Client: The site on this HEAT repeat domain-containing protein, from an Acidimicrobiaceae bacterium, mixes acidic and basic side chains with exposed hydrophobic ones. How does a binder cover the greasy parts while giving the charges suitable partners?

Target: MAGHVGDESSARASLTSDDPPSRCLALGALERLNSLSAPELRTALNDPSASVRRRALEITARRSDVNARCCLTDSDPSVAEAAAFAVGEQLDSEAARALIEMAERHDDALCRESAVAALGVLASSSDVDGEAILGCLIGAMNDKAQIRRRSLLGLFQFDDPQAQKAMEEALVDTDRQVRSIAADLLGVVD

Starting binder: MSRNRGRPSGMSRERRLKLAEKLLEEEEEEKEDIEENAPEEEKEDAFEHAKRLTRSDLRMVLGD

Predicted starting complex, target first:
């Protein structure tokens, strides 16, 4: 089924369908066929439909030829959240400042959580401002429990007294899962 | 003071795998909580979010 010439031509024609679900299906089909070009994917990242932009970001996350950075400020929270995941998967160190902004100020908790996770992933890169990321992750320990848990994994990437202190304080966090993760990271019995 | 590189120094492969197992168990607990407590219209996005972030966690812990 995949790789049929008629299938590729049909899918490509559907990229310009008036129907957003049809455009989403076309993106997936062309990607499975290894036939979705970088320009076509970039166009989809600017589609008027949030569902198409989100689908394009799922594809972009696994590609190296299209960046997701501009979608971090998307007005739709589900798109911005997907963009945070994508730039983290791409190890896009140029996204660090936008991710810090999202982690610290976005109204949507899923966006803040995904930004914190992406910053943790980027923390191992020599191209980022590690001090700024560290400060952001320490601040995230004042957020919701799920975000505190994600931040601990990022903090563990730092060999820094401030990160160590934050992880030690998490040993007495009000949330059981936060305490359990902190204990494992520090190598103590919880 | 600035440090761009960190990784689990001294954490053995066995400890990393055990932590990864815990993260997978927490994902399952989160999915159960979403199923029980989230508004129906939010469930799909919440499930995909949990799955994506668990993948990100595993990458950091296992070094993938």
């Amino acid at each position: 089924m995949a790789g049929h010439v008629g299938d590729e031509s049909s899918a490509r024609a559907s990229l310009t369908s008036d129907d957003p679900p049809s455009r989403c299906l076309a993106l997936g089909a062309l990607e499975r066929l290894n036939s979705l070009s970088a320009p076509e994917l970039r166009t989809a990242l600017n589609d008027p439909s949030a569902s198409v932009r989100r689908r394009a970001l799922e594809i972009t996350a696994r590609r190296s030829d299209v960046n997701a950075r501009c979608c971090l400020t998307d007005s739709d929270p589900s798109v911005a959240e997907a963009a945070a995941f994508a730039v983290g998967e791409q190890l896009d160190s140029e996204a660090a400042r936008a991710l810090i902004e999202m982690a610290e100020r976005h109204d949507d908790a899923l966006c803040r959580e995904s930004a914190v996770a992406a910053l943790g992933v980027l923390a191992s890169s020599s191209d980022v401002d590690g001090e700024a990321i560290l400060g952001c992750l320490i601040g995230a320990m004042n957020d919701k429990a799920q975000i505190r848990r994600r931040s601990l994994l990022g903090l563990f990437q730092f060999d820094d007294p401030q990160a160590q202190k934050a992880m030690e304080e998490a040993l007495v966090d009000t949330d059981r899962q936060v305490r359990s993760i902190a204990a494992d990271l520090l190598g103590v019995v919880d | 003071m600035s440090r761009n590189r960190g990784r689990p120094s001294g954490m053995s492969r066995e400890r990393r795998l055990k932590l990864a197992e815990k993260l997978l168990e927490e994902e399952e607990e989160e999915k159960e909580d979403i199923e029980e407590n989230a508004p129906e219209e939010e469930k799909e996005d919440a499930f995909e979010h949990a799955k994506r972030l668990t993948r990100s966690d595993l990458r950091m812990v296992l070094g993938d």

Consultant: This 64-residue minibinder meets the site with an N-terminal loop and two helices. Every structure and outcome here comes from computation, with no assay behind it. Changed residues are always the binder's, and the partners they touch are the target's. Each design is compared with the parent sequence, the best one so far.

Client: In the loop, Pro8 rests on Phe156, while Gly10 has no steady partner. True or false: Pro8Met + Gly10Arg would cost the binder some predicted binding.

Consultant: False; it is predicted to gain, and this becomes the parent sequence. Met8 keeps the Phe156 contact, Arg10 forms a salt bridge with Asp159, and the binder's Arg7 now reaches Phe156 and Gln164. The loop seems better anchored, though neither change can be credited alone.

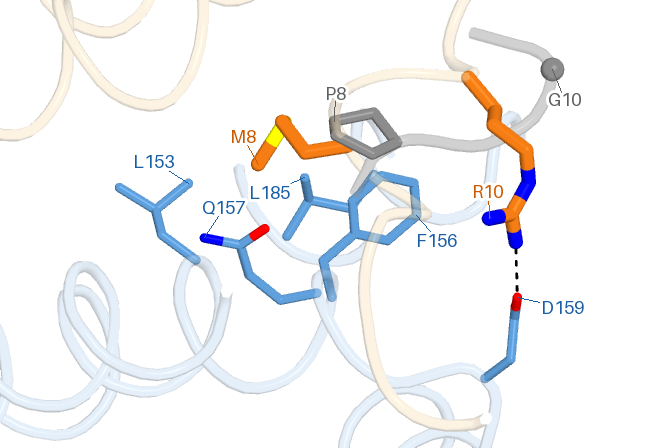
Pro8Met + Gly10Arg near Phe156 and Asp159, with old side chains gray, new ones orange and target residues blue. Dashes in these pictures mark polar contacts in a single prediction; the text goes by what most predictions agree on, which may be fewer bonds.

Client: Leu53, in the second helix, sits against Glu113, Ser114 and Arg150. Assume Leu53Phe is introduced. Is binding predicted to drop?

Consultant: Yes, it is predicted to drop. Phenylalanine keeps those partners and adds Ala117, so lost contacts don't explain it. A rigid ring may fit this space poorly.

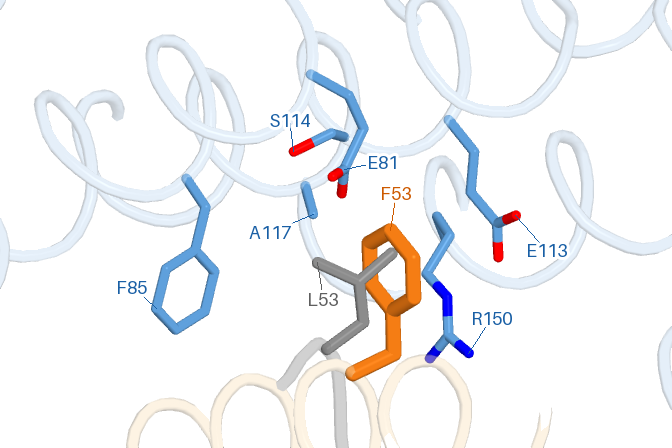
Leu53Phe among Glu113, Ser114, Ala117 and Arg150.

Client: The loop's Arg7 lies against Phe156 and Asp159 and hydrogen-bonds to Gln164. Does the binder bind better in the model with Arg7His?

Consultant: No, about the same, so Arg7 stays. Histidine touches Phe156, Gln157 and Asp159. The Gln164 bond and the binder's Arg10 salt bridge go, but gains along the helices may compensate.

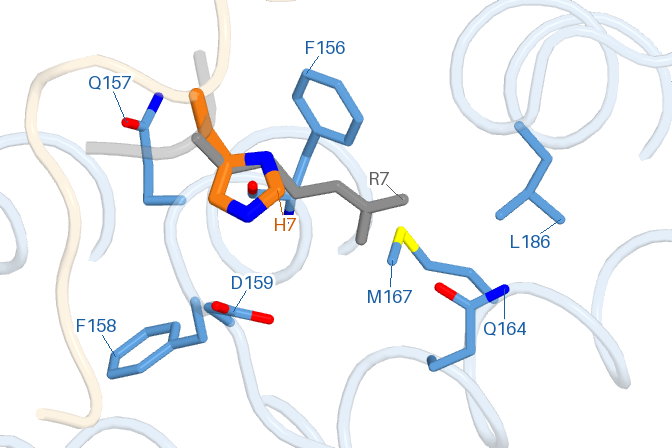
Arg7His beside Phe156, Gln157, Asp159 and Gln164.

Client: Leu23, in the first helix, touches Leu153. True or false: Leu23His would weaken predicted binding.

Consultant: True, predicted binding is weaker. Histidine still reaches Leu153, but a polar ring is probably a poorer companion for that hydrocarbon side chain.

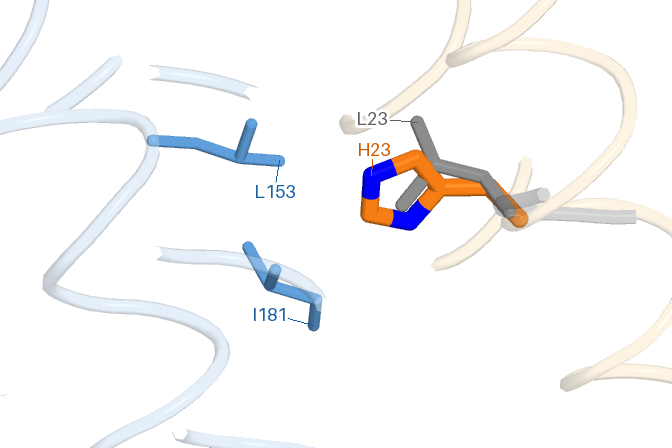
Leu23His near Leu153 and Ile181.

Client: Arg10 pairs with Asp159. His49, in the second helix, hydrogen-bonds to Glu81 and Glu113 and touches Leu110. With Arg10Tyr + His49Asn, should we expect binding to fall?

Consultant: Yes, it is expected to fall. Tyr10 finds no lasting partner, and Asn49 keeps Leu110 and bonds to Ser114 but leaves both glutamates. Either loss could be responsible.

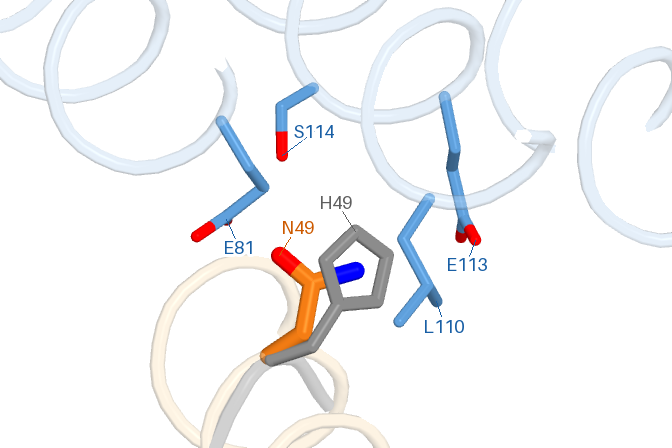
His49Asn among Glu81, Leu110, Glu113 and Ser114.

Client: Arg3, near the start of the loop, only grazes Asp159. Is modelled binding better with Arg3Asn?

Consultant: No, it is about level, and the parent sequence stands. Asn3 merely brushes Gln157, Phe158 and Asp159, so this position seems to contribute little.

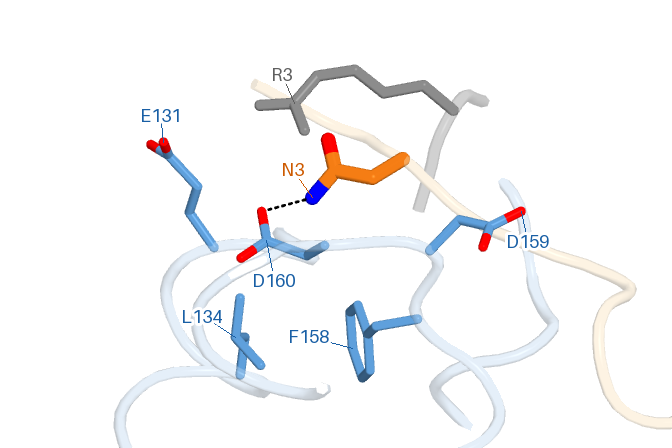
Arg3Asn near Phe158 and Asp159.

Client: Met8 lies on Phe156, and Leu19, in the first helix, on Leu185. True or false: Met8Tyr + Leu19Arg would cost predicted binding.

Consultant: True, and the predicted loss is large. The model cannot place this binder reliably, so there are no new contacts to read. A charge against Leu185 or a bulky ring beside Phe156 could each be disruptive.

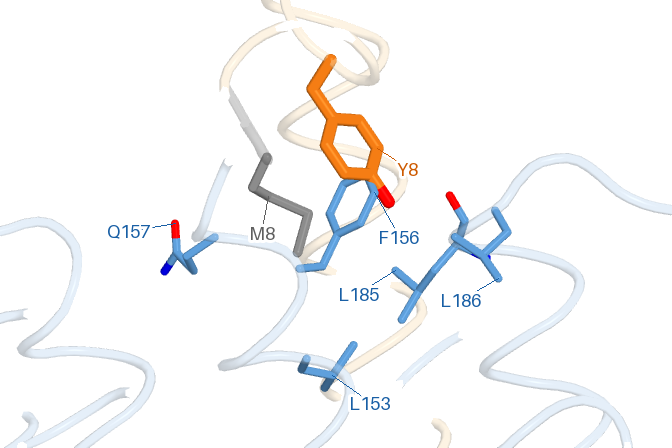
Met8Tyr near Phe156 and Leu185, with the variant laid onto the earlier design's pose.

Client: In the first helix, Lys22 hydrogen-bonds to Ser180 and forms a salt bridge with Asp184, while Leu23 meets Leu153. Suppose we make Lys22Gln + Leu23Trp. Does predicted binding decline?

Consultant: Yes, it declines in the prediction. Gln22 offers Asp184 only a neutral hydrogen bond, while Trp23 spreads over Leu153, Ile181 and Leu185. The lost charge pair or the added bulk may outweigh that wider coverage.

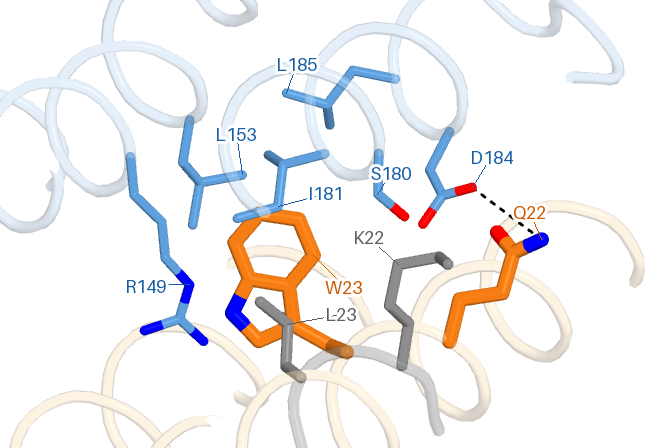
Lys22Gln + Leu23Trp near Leu153, Ser180, Ile181, Asp184 and Leu185.

Client: The loop's Arg5 touches Ser124. Asp57, in the second helix, pairs with Arg150 and contacts Leu153. Does Arg5Asn + Asp57Phe improve computed binding?

Consultant: No, it computes as worse. Asn5 keeps Ser124, and Phe57 lies against Ala117, Arg150 and Leu153, while the binder's Leu23 loses Leu153. Removing Arg150's acidic partner is a plausible cause, though it isn't isolated.

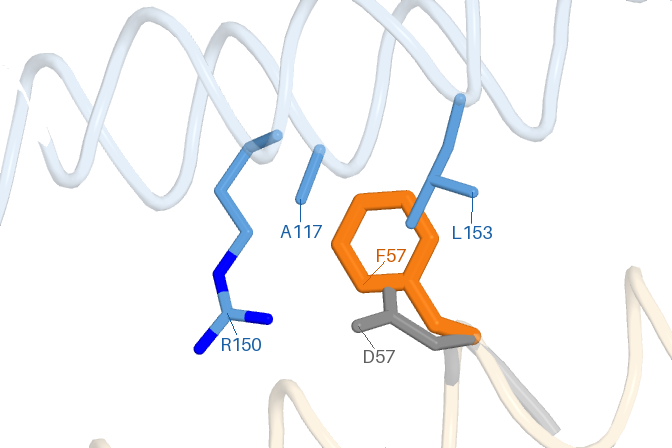
Asp57Phe beside Ala117, Arg150 and Leu153.

Client: Glu30, in the first helix, hydrogen-bonds to Gln146. True or false: Glu30Asp would give up some predicted binding.

Consultant: False; binding is predicted to improve, and Asp30 joins the parent sequence. It forms a salt bridge with Arg149, as does the binder's Glu26. The shorter side chain apparently places the same charge more usefully.

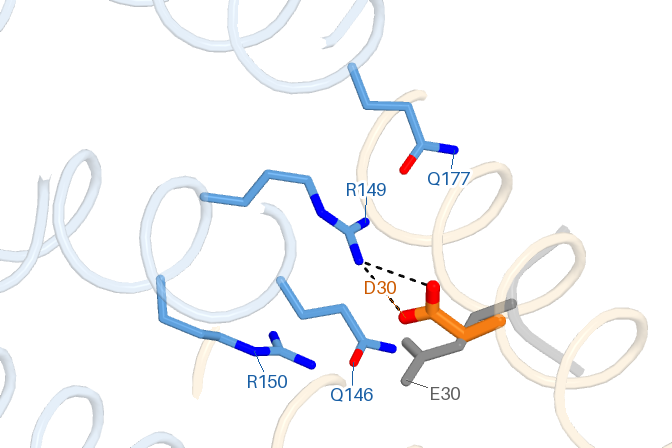
Glu30Asp near Gln146, Arg149, Arg150 and Gln177.

Client: Besides pairing with Arg149, Glu26 touches Gln177 and Ile181. Assume Glu26Phe is introduced. Is binding predicted to drop?

Consultant: No, it is predicted to rise, so Phe26 is carried forward. The ring lies against Arg149, Gln177, Ser180 and Ile181, and the binder's Asp30 adds a bond to Gln146. With Asp30 already answering Arg149's charge, this position is probably more useful for covering surface.

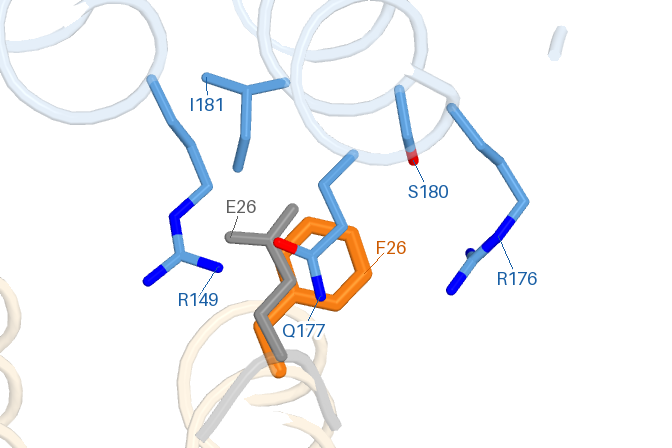
Glu26Phe among Arg149, Gln177, Ser180 and Ile181.

Client: The loop's Asn4 touches Ser124, and Asp30 now holds Gln146 and Arg149. Is predicted binding better with Asn4Glu + Asp30Ser?

Consultant: No, it is predicted to be worse. Glu4 brings a negative charge close to Asp159, and Ser30 has no steady contact. Repulsion and the missing salt bridge could both contribute.

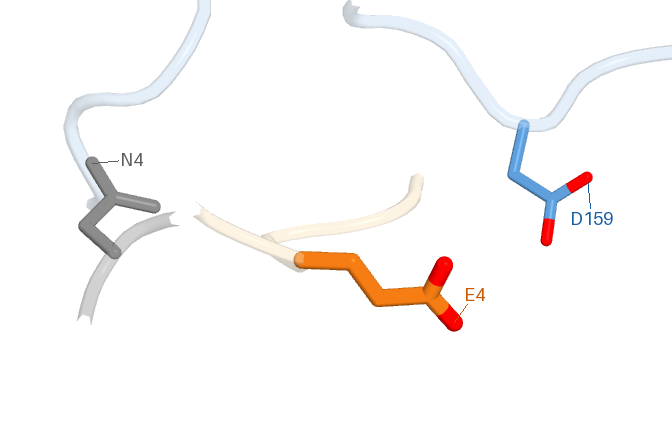
Asn4Glu near Asp159, with the old binder laid onto the new pose.

Client: Asp57 still pairs with Arg150 and rests on Leu153. True or false: Asp57Glu would reduce predicted binding.

Consultant: True, the predicted loss is large. Glu57 keeps the Arg150 salt bridge but leaves Leu153 for Ala117 and Val121. The binder's Met11, Lys22 and Phe26 also lose contacts, suggesting that in this sequence the longer side chain shifts how the binder sits.

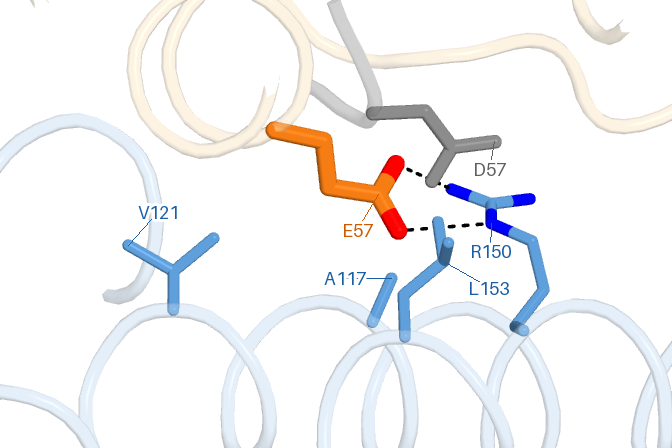
Asp57Glu near Ala117, Val121, Arg150 and Leu153.

Client: Gly6, in the loop, has no steady partner in the parent sequence. Assume Gly6Asp is introduced. Is binding expected to suffer?

Consultant: No, it is expected to stay level, and Gly6 remains. Aspartate just skims Gln157, probably too lightly to matter.

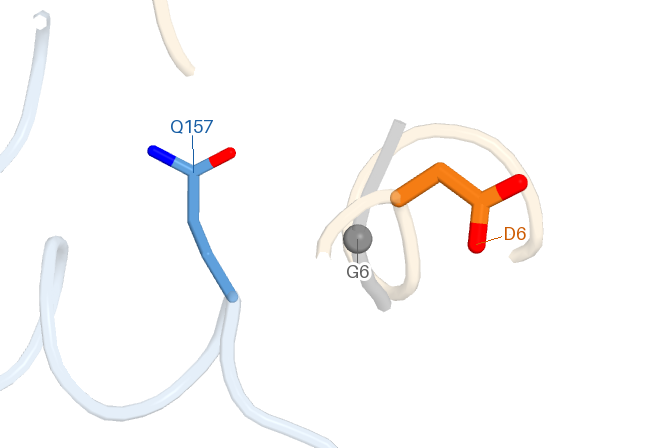
Gly6Asp beside Gln157.

Client: Arg7 contacts Phe156, Asp159 and Gln164, and Leu23 contacts Leu153. Does the model favor Arg7Lys + Leu23Trp?

Consultant: No, predicted binding is far worse. Lys7 keeps only Phe156, Trp23 reaches Arg149, Leu153 and Ile181, and the binder's Arg10 loses its salt bridge. Both designs containing Trp23 lose ground, which casts suspicion on its bulk, but neither tests it alone.

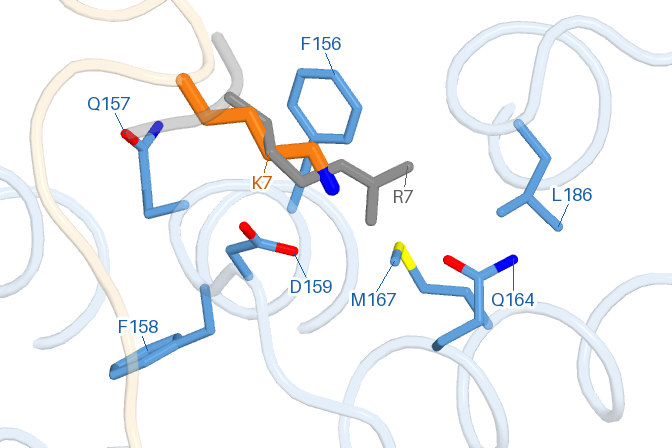
Arg7Lys near Phe156, Asp159 and Gln164.

Client: Asn4 rests against Ser124. True or false: Asn4Ser would cost some predicted binding.

Consultant: False; predicted binding is retained, though without a gain, so Asn4 stays. Ser4 hydrogen-bonds to Asp159, apparently an even exchange for the old contact.

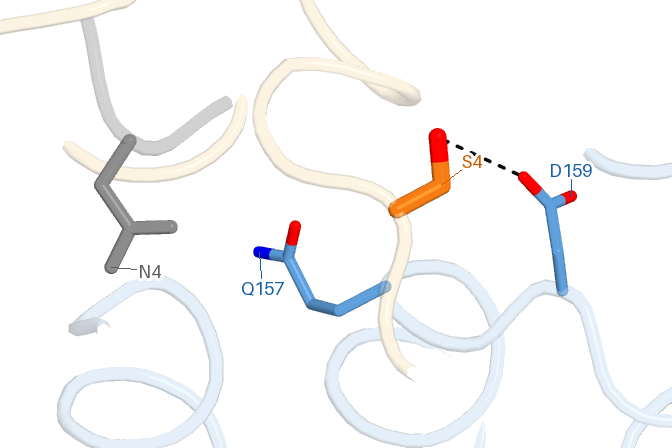
Asn4Ser near Gln157 and Asp159, with the old binder laid onto the new pose.

Client: Leu53 touches Glu113, Ser114, Ala117 and Arg150, and Asp57, a helical turn away, meets Arg150 and Leu153. Assume Leu53Met + Asp57Glu is introduced. Is binding predicted to drop?

Consultant: No, it is predicted to rise, and both changes are kept. Met53 keeps leucine's partners, while Glu57 forms salt bridges with Arg149 and Arg150 and stays on Leu153. Since Asp57Glu alone fares so badly, flexible methionine may give glutamate room to reach both arginines. Leu53Met is not tested alone, so the gain belongs to the pair.

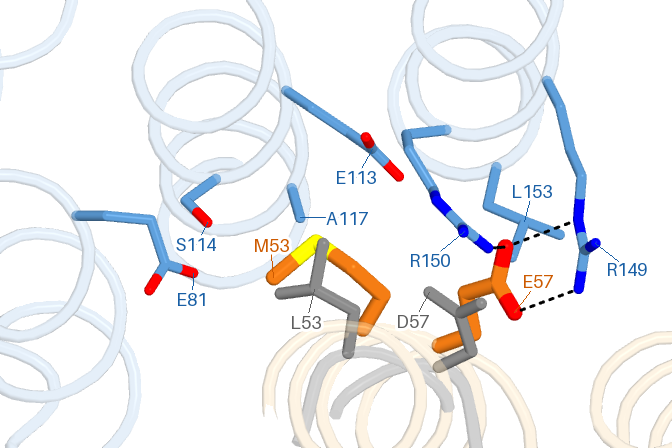
Leu53Met + Asp57Glu near Glu113, Ala117, Arg149, Arg150 and Leu153.

Client: Which design comes out best overall?

Consultant: That last one, carrying Pro8Met + Gly10Arg + Glu26Phe + Glu30Asp + Leu53Met + Asp57Glu. It is predicted to bind far better than the starting binder, with a confidently modelled interface.

Final binder: MSRNRGRMSRMSRERRLKLAEKLLEFEEEDKEDIEENAPEEEKEDAFEHAKRMTRSELRMVLGD

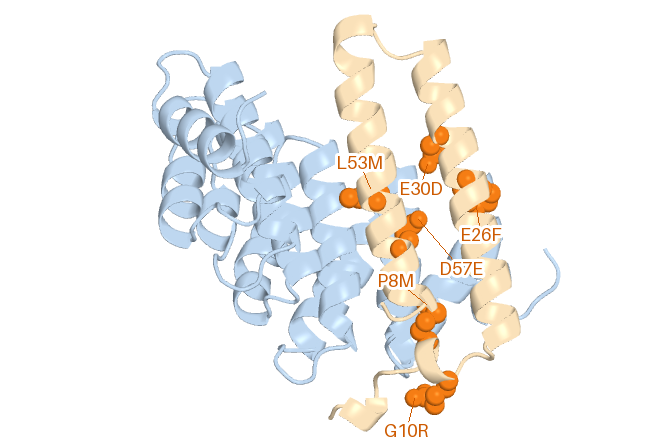
The whole final complex, with the target pale blue, the binder pale orange and the side chains that differ from the start as orange spheres.

Client: So what does this target want from a binder?

Consultant: The predictions favor acids facing the target's Arg149 and Arg150: aspartate at binder position 30, and glutamate at 57 when methionine is at 53. The target's acids are met by the binder's Arg10 at Asp159, Lys22 at Asp184 and His49 at Glu81 and Glu113, though these are only tested in combined changes.

For packing, they favor the binder's Phe26 over the target's Arg149 and Ile181, Leu23 against Leu153, and Met8 and Met11 on Phe156. Binder positions 3, 4, 6 and 7 each tolerate a substitution without a predicted gain.

They disfavor histidine at 23, phenylalanine at 53 and glutamate at 57 beside Leu53. Less certainly, they argue against tryptophan at 23, Met8Tyr + Leu19Arg, an acid at 4 near the target's Asp159, and removing the charge at 30 or 57. Touching more of the target is not enough: the predictions favor side chains whose charge and shape suit both the site and their neighbors on the binder.